Interviewer: The target is a chromosome segregation ATPase, with this sequence: MSARELQDQLNALREQLDKNPPLTEAEREDLNALMRKIELELELETKTKDVNLADNVNLAVDRFEIEHPTLAATLRQIGTALHSMGI

The starting nanobody is: QVQLVESGGGLVQAGGSLRLSCAASGSISNVTLMGWYRQAPGKERELVAAIFKGGGTEYADSVKGRFTISRDNAKNTVYLQMNSLKPEDTAVYYCNFLLFVEDEDSDEFRRYWGKGTPVTVSS

The predicted pose of the binder on its target:
């Protein structure tokens, strides 16, 4: 259940980005890089050095909440799914 | 049900080049990423390069500018072009696919690893 939720929310985030929201280039790259970090963490499963992944997702929620509430909602659900998977 | 076959490793002198290939057999869908890892004796396995569903790439700092990851989705194959090889690149190189698998019992992310192909760079 959590893995399907994570997959669905990553896809939703990609679709939202494909609609060209009014993001700066830096904001867009930061979101793409966050998605890549999440996906790399799934590959390694454990022993990653990136102990800050959950914090980075929470920071992104806060960063985008006011100007981009749909993106922030998607990021929040990603964080919940990651937590449920023990990441 | 998914099997990964690496090829292209071997012995090469410093400054030389190798091209690694990894072909996946079986039904491949929902590929999240394809990647190359390496492990030298006495060291932890480390990411070398990854290519993501959307086309983005990540490289280890130690290989940026020398290695290039690419893919052929029609053949379910990932490649690693390794140029300007150094003795420090000596390792066993493993390919990896991360798939999202929809199973009757549960959906999950599954990792598939090749057996590894040894690369030795002599000085």
């Amino acid at each position: 259940m959590s893995a399907r939720e994570l997959q669905d929310q990553l896809n939703a985030l990609r679709e939202q980005l494909d609609k060209n929201p009014p993001l700066t280039e830096a904001e867009r790259e930061d979101l793409n890089a966050l998605m890549r970090k999440i996906e790399l963490e799934l590959e390694l499963e454990t022993k990653t050095k990136d102990v800050n992944l959950a914090d980075n997702v929470n920071l992104a929620v806060d960063r985008f909440e006011i100007e981009h509430p749909t993106l922030a909602a998607t990021l929040r659900q990603i964080g919940t799914a990651l937590h449920s998977m023990g990441i | 049900q998914v099997q990964l076959v690496e090829s292209g490793g071997g012995l090469v002198q410093a400054g030389g080049s190798l091209r690694l290939s990894c072909a996946a057999s079986g039904s491949i869908s929902n590929v999240t990423l394809m990647g190359w890892y390496r492990q030298a004796p006495g060291k932890e396995r480390e990411l070398v390069a990854a290519i993501f569903k959307g086309g983005g790439t990540e490289y280890a700092d130690s290989v940026k500018g020398r290695f290039t990851i690419s893919r052929d989705n029609a053949k379910n194959t990932v490649y690693l072009q390794m140029n300007s090889l150094k003795p420090e690149d000596t390792a066993v190189y493993y390919c990896n696919f991360l798939l999202f698998v929809e199973d009757e019992d549960s959906d999950e992310f599954r990792r598939y690893w090749g057996k590894g192909t040894p690369v030795t760079v002599s000085s």

Designer: All the structures and effects we discuss are computed predictions, plausible but untested by experiment.

Interviewer: The first step makes the nanobody mutations L33Q in CDR1 and F100L, F109L and R111Y in CDR3. What do they replace?

Designer: Leu33 lies against target Glu39, Leu40 and Glu43. The two phenylalanines cover target Ala3, Arg4, Leu6, Gln7 and Leu42, and Arg111 hydrogen-bonds to that Leu42's backbone. The variant is predicted to bind far worse than the start, which remains the reference, our best design so far. No reliable pose emerges, perhaps because so much hydrophobic surface goes at once.

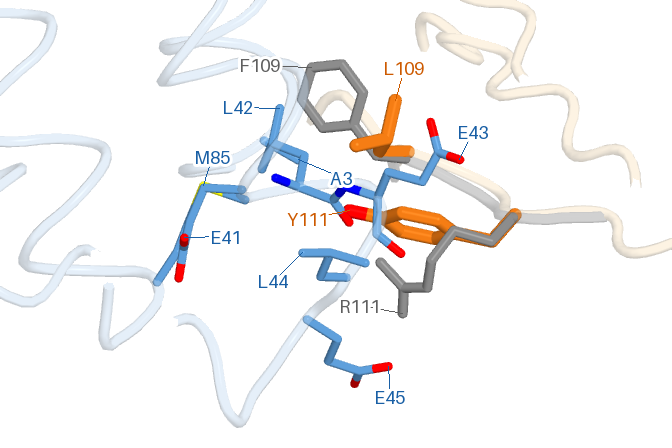
F109L and R111Y overlaid on the reference pose near target Leu42 and Glu43, with old side chains gray, new ones orange and target residues blue. These views use one predicted model apiece and draw its polar contacts as dashes; some don't hold up in repeat predictions, and the text doesn't count them.

Interviewer: What about T32D, F52S, L98F and D107E?

Designer: Thr32 touches target Glu39, Phe52 in CDR2 covers target Arg36, Glu39 and Leu40, Leu98 meets target Leu42 and Glu43, and Asp107 pairs with target Arg4. The predicted effect is strongly negative. Aspartate may repel Glu39, while serine gives up a broad ring.

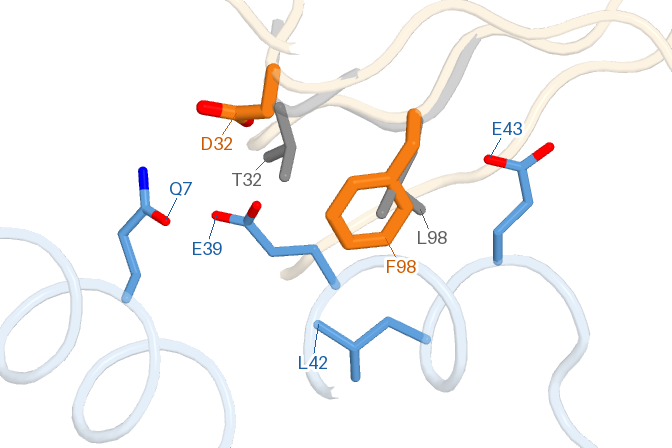
L98F and T32D on the reference pose, near target Glu39, Leu42 and Glu43.

Interviewer: And N96R with E102W, both in CDR3?

Designer: Asn96 rests against target Glu43, and Glu102 forms a salt bridge with target Arg4. The pair is predicted to diminish binding greatly. Tryptophan cannot keep that bridge, and arginine may be too bulky at 96 despite the acid nearby.

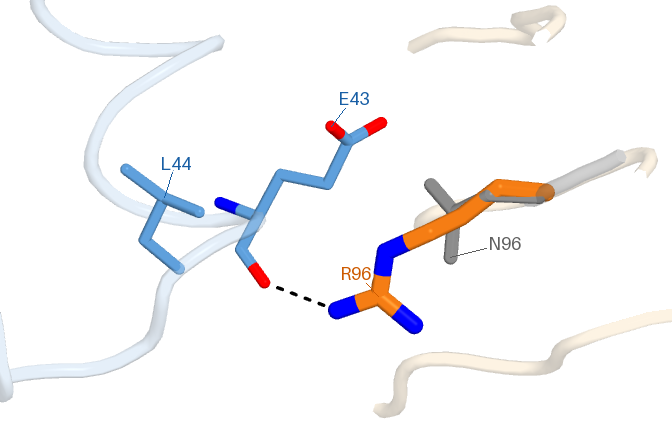
N96R beside target Glu43 and Leu44.

Interviewer: How do F52H and F100W fare?

Designer: Phe52 sits on the target helix carrying Arg36, and Phe100 on target Ala3, Arg4 and Gln7. Predicted binding is about unchanged, so the reference stays. The nanobody docks differently, however: His52 hydrogen-bonds to target Asp55 and Asn56, and Trp100 lies against target Thr80 and His83. That says little about whether the original site tolerates either mutation.

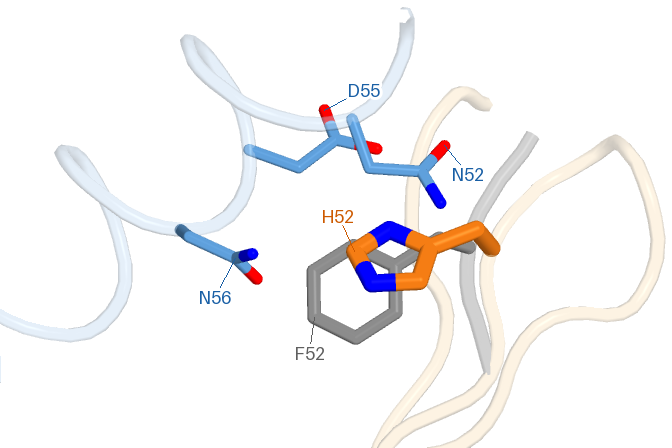
F52H near target Asn52, Asp55 and Asn56, with the old binder overlaid on the new pose.

Interviewer: Next come L33M, F52Y, F109Y and R111H.

Designer: Leu33 and Phe52 share target Glu39 and Leu40, Phe109 contacts target Ala3, Leu6, Gln7 and Leu42, and Arg111 lies along target Glu43 and Glu45. Mild as most of these swaps look, the design is predicted to bind much worse. A hydroxyl may sit poorly among the leucines, and histidine lacks arginine's reach and dependable charge.

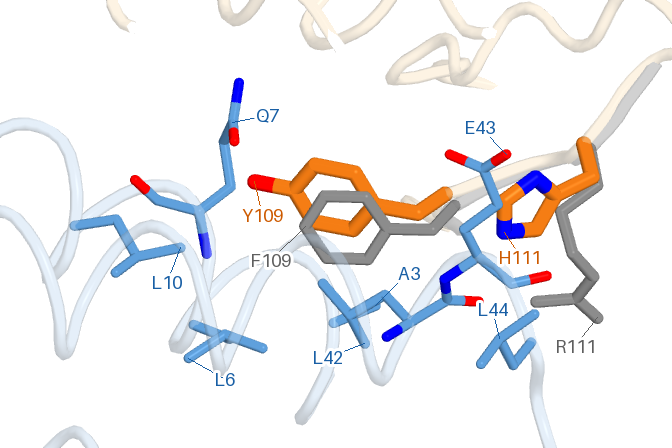
F109Y and R111H on the reference pose, near target Leu6, Leu42 and Glu43.

Interviewer: What happens with E58I and R111N?

Designer: Glu58 in CDR2 pairs with target Arg36, while Arg111 holds the backbone of target Leu42. The predicted effect is large and negative. Both mutations remove a charge facing opposite charge on the target, which is the likely cost.

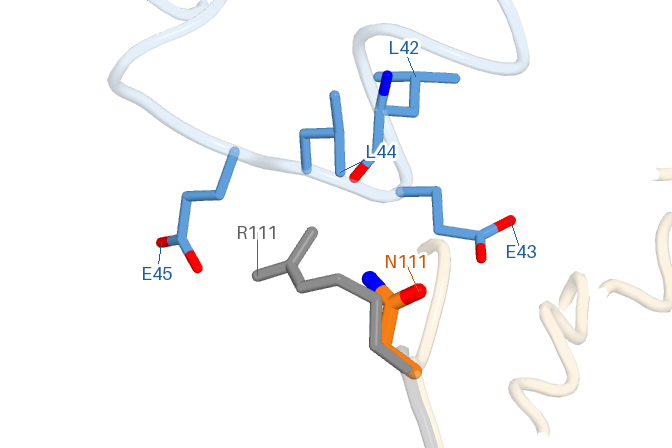
R111N on the reference pose, near target Leu42, Glu43 and Glu45.

Interviewer: And F52Y together with F109R?

Designer: Phe52 reaches target Leu40, and Phe109 target Leu6 and Leu42. This step is predicted to diminish binding sharply. Burying a charge among leucines is usually expensive, though the tyrosine may contribute too.

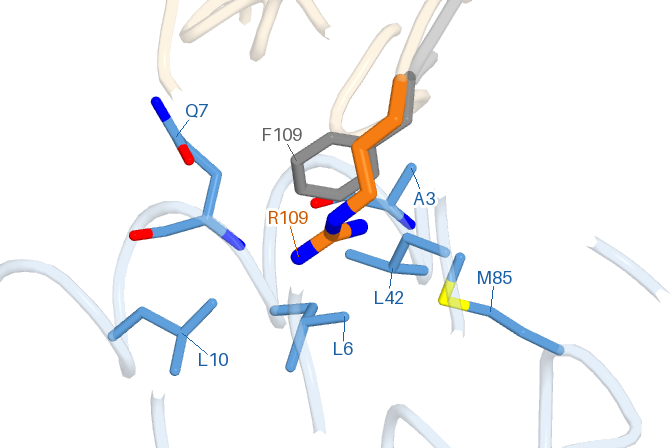
F109R on the reference pose, near target Leu6, Leu10 and Leu42.

Interviewer: What do L98A and F100I do to CDR3?

Designer: Leu98 contacts target Leu42 and Glu43, and Phe100 spans target Ala3, Arg4 and Gln7. The variant is predicted to bind far worse. Both replacements are nonpolar but smaller, suggesting that size and shape matter as well as hydrophobicity.

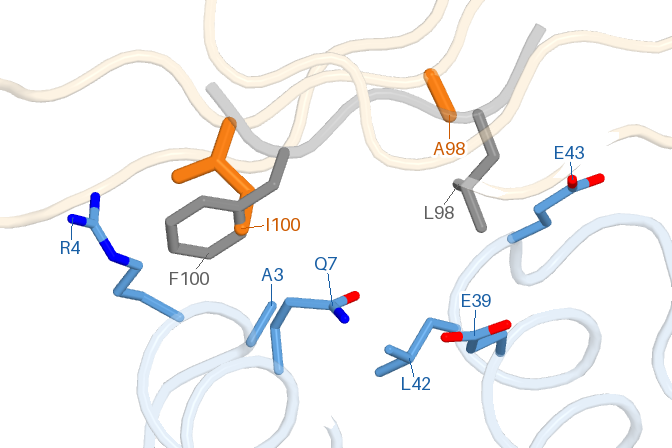
F100I and L98A with target Arg4, Gln7, Leu42 and Glu43.

Interviewer: How about E58L and F109L?

Designer: Glu58 bridges to target Arg36, and Phe109 nestles against target Leu6 and Leu42. Here the predicted effect is heavily negative. Leucine offers no charge at 58, and probably fills the space at 109 less well than a ring.

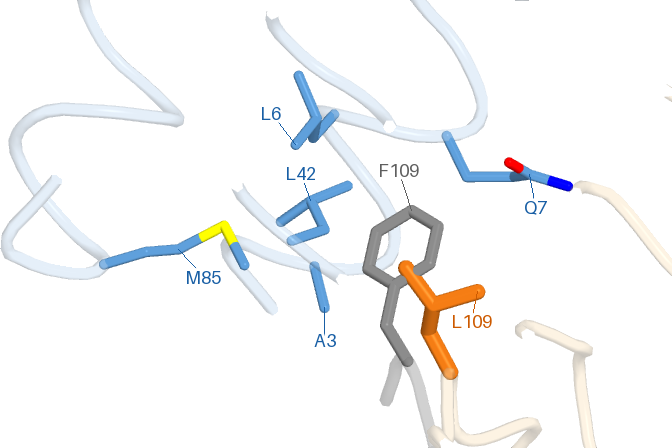
F109L on the reference pose, near target Leu6, Leu42 and Met85.

Interviewer: The next step pairs T32R with R111K.

Designer: Thr32 in CDR1 touches only target Glu39, while Arg111 contacts target Leu42, Glu43 and Glu45. The pair is predicted to boost binding and becomes the reference. Arg32 forms a salt bridge with Glu39, hydrogen-bonds to target Gln7 and Asn11, and leans on target Leu10, linking two helices. Lys111 pairs with Glu45 and hydrogen-bonds to the target backbone at Glu43 and Leu44. Either set of contacts could explain the gain.

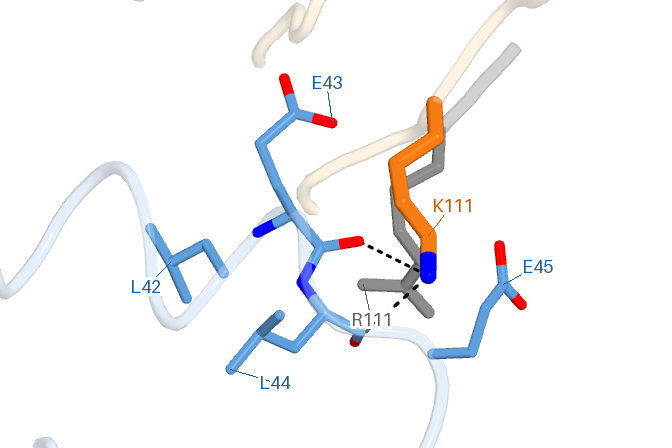
R111K beside target Glu43, Leu44 and Glu45.

Interviewer: From there, what about R32V, L98A, E102Y and K111E?

Designer: Arg32, Glu102 and Lys111 pair with target Glu39, Arg4 and Glu45 respectively, and Leu98 touches target Leu42. This design is predicted to bind much worse. It gives up the charges behind those bridges, and Glu111 probably repels the target's acids.

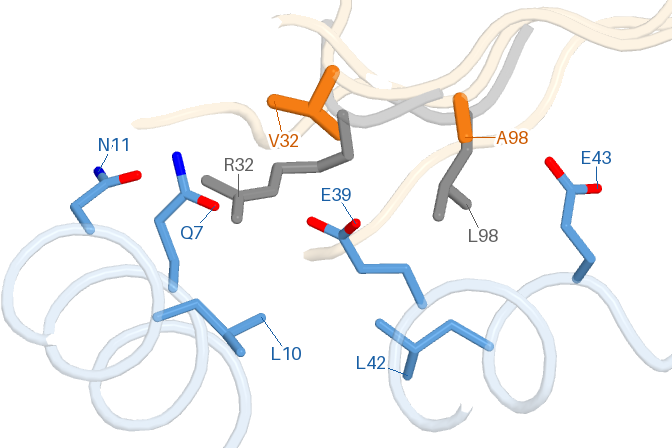
R32V and L98A on the reference pose, near target Gln7, Glu39 and Leu42.

Interviewer: And L98K with D107Q?

Designer: Leu98 lies on target Leu42, and Asp107 bridges to target Arg4. The mutations are predicted to diminish binding severely. A charge at a hydrophobic contact and a neutral amide in place of an acid could both be responsible.

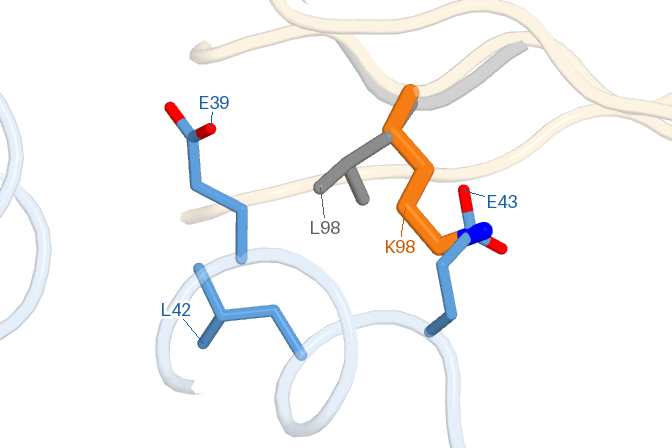
L98K on the reference pose, near target Glu39, Leu42 and Glu43.

Interviewer: What comes of L33D and F52H?

Designer: Both original residues press against target Glu39 and Leu40, with Leu33 also reaching target Glu43. The predicted effect is very negative. Aspartate would put an acid beside two glutamates, and histidine probably covers the leucine less well.

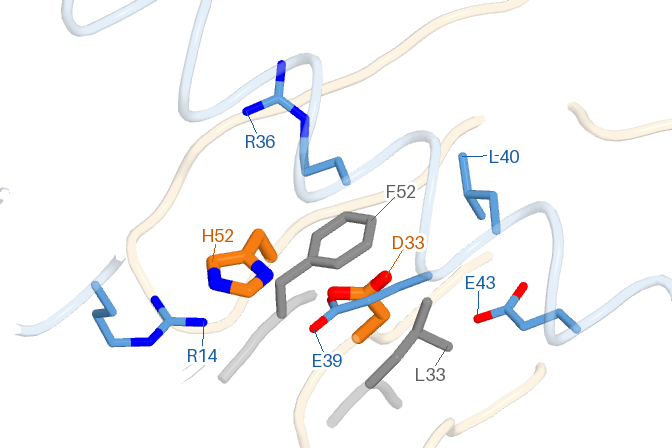
L33D and F52H with target Arg36, Glu39, Leu40 and Glu43.

Interviewer: Now take R32K, F52Y, E58W and F109M.

Designer: Arg32 links target Gln7, Asn11 and Glu39, Phe52 and Glu58 share target Arg36, and Phe109's patch now includes target Met85. The combination is predicted to bind far worse. Lysine may not reproduce arginine's spread of hydrogen bonds, and the acid at 58 and ring at 109 go too. With no trustworthy pose, the cause stays open.

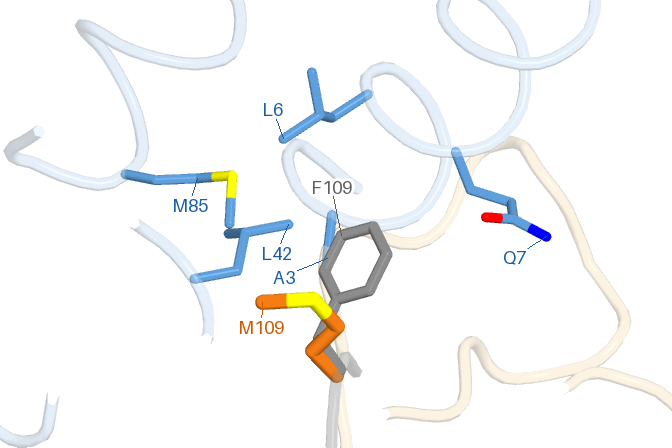
F109M on the reference pose, near target Leu6, Leu42 and Met85.

Interviewer: What about M34K, K53S, T57S and E108S?

Designer: Met34 in CDR1 has no lasting contact. In CDR2, Lys53 hydrogen-bonds to target Asn11 and Thr57 grazes target Arg36, while Glu108 in CDR3 brushes target Ala3. The predicted effect is positive, and all four enter the reference. Ser108 still only brushes Ala3, and the other three make no stable contact, although Leu98 regains its contact with target Glu43. The contacts do not really explain this gain.

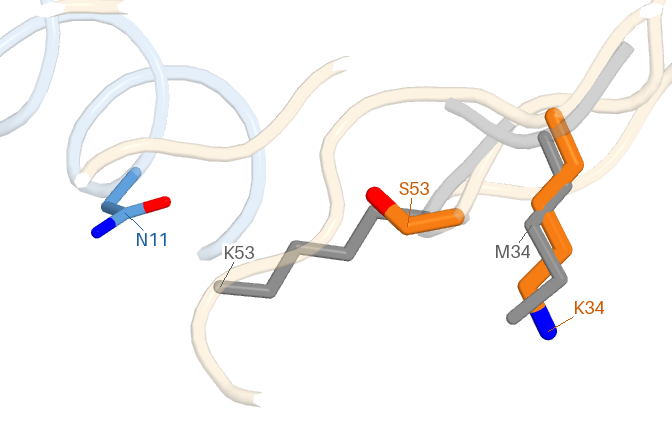
K53S and M34K with target Asn11.

Interviewer: Then R32T and K34M restore two starting residues.

Designer: Arg32 engages target Gln7, Leu10, Asn11 and Glu39, whereas Lys34 has no steady partner. The variant is predicted to bind worse, so the reference stands. Thr32 merely touches Glu39 and Met34 adds no contact, though binder Ser53 gains hydrogen bonds to target Arg14 and Glu39. Losing arginine's network is the likelier cause, but position 34 cannot be excluded.

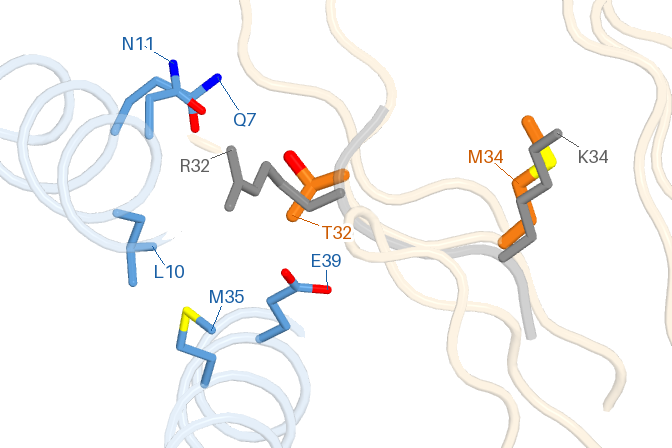
R32T and K34M with target Gln7, Leu10, Asn11 and Glu39.

Interviewer: How do S29F and L33F in CDR1 fare?

Designer: Ser29 makes no regular contact, and Leu33 meets target Glu39, Leu40 and Glu43. This design is predicted to bind better and becomes the reference. Phe29 finds no steady partner, and Phe33 rests only on Glu43. Binder Ser53 now hydrogen-bonds to Glu39 through both side chain and backbone, while Glu58 loses its packing against target Arg36 but keeps the salt bridge. The larger ring may shift the fit favorably, though neither mutation is tested alone.

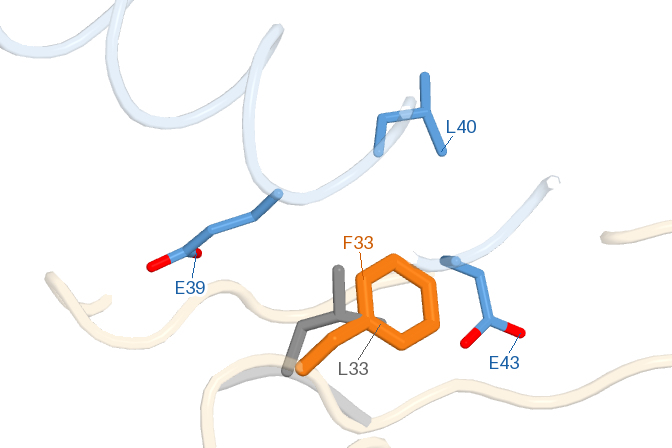
L33F beside target Glu39, Leu40 and Glu43.

Interviewer: And S53L with S108E?

Designer: Ser53 holds target Glu39, and Ser108 skims target Ala3. The pair is predicted to diminish binding and is not kept. Leu53 only grazes target Asn11, while Glu108 still skims Ala3, so the lost hydrogen bonds are the more plausible cause.

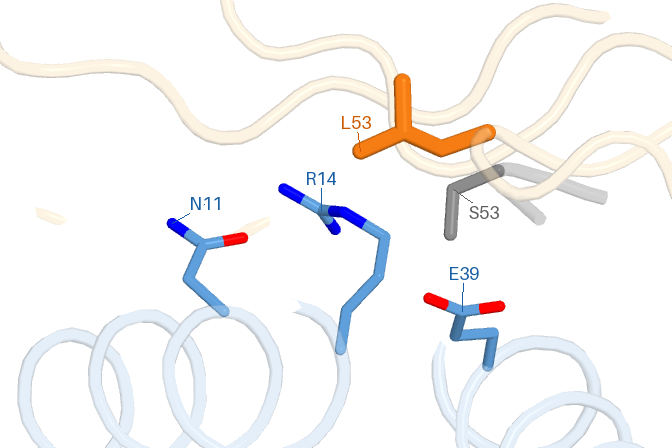
S53L near target Asn11, Arg14 and Glu39.

Interviewer: Which design comes out best overall?

Designer: The one carrying S29F, T32R, L33F, M34K, K53S, T57S, E108S and R111K. It is predicted to bind far better than the start, with a confidently modelled interface. Its sequence is: QVQLVESGGGLVQAGGSLRLSCAASGSIFNVRFKGWYRQAPGKERELVAAIFSGGGSEYADSVKGRFTISRDNAKNTVYLQMNSLKPEDTAVYYCNFLLFVEDEDSDSFRKYWGKGTPVTVSS

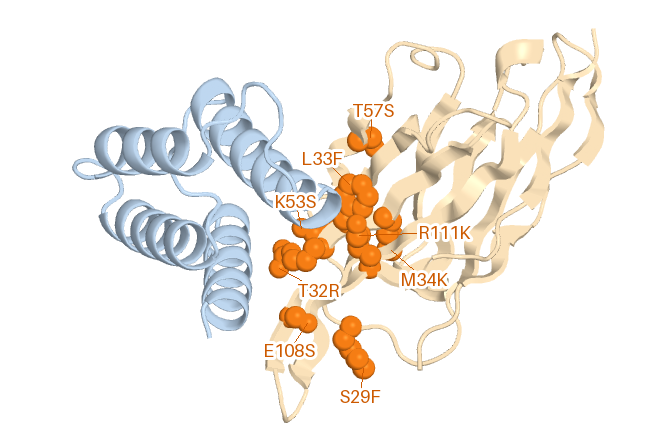
The final complex, with the target pale blue, the binder pale orange and side chains that differ from the start as orange spheres.

Interviewer: So what does this target want from a binder?

Designer: The predictions favor a hydrophobic center with matched charges around it. In the center, binder Phe100 and Phe109 cover the target helix from Ala3 to Gln7, Phe109 and Leu98 meet target Leu42, Phe52 covers target Leu40, and Phe33 rests on target Glu43.

Around that, they favor arginine at 32 for target Glu39, Gln7 and Asn11, lysine at 111 for target Glu45, an acid at 58 for target Arg36, and acids at 102 and 107 for target Arg4. Binder Ser53 and framework Tyr37 add hydrogen bonds to target Glu39 and Glu43 respectively.

They disfavor shrinking or charging the central side chains, placing acids beside the target's glutamates, and removing salt bridges. Because every step changes several residues, each preference at a single position remains an inference.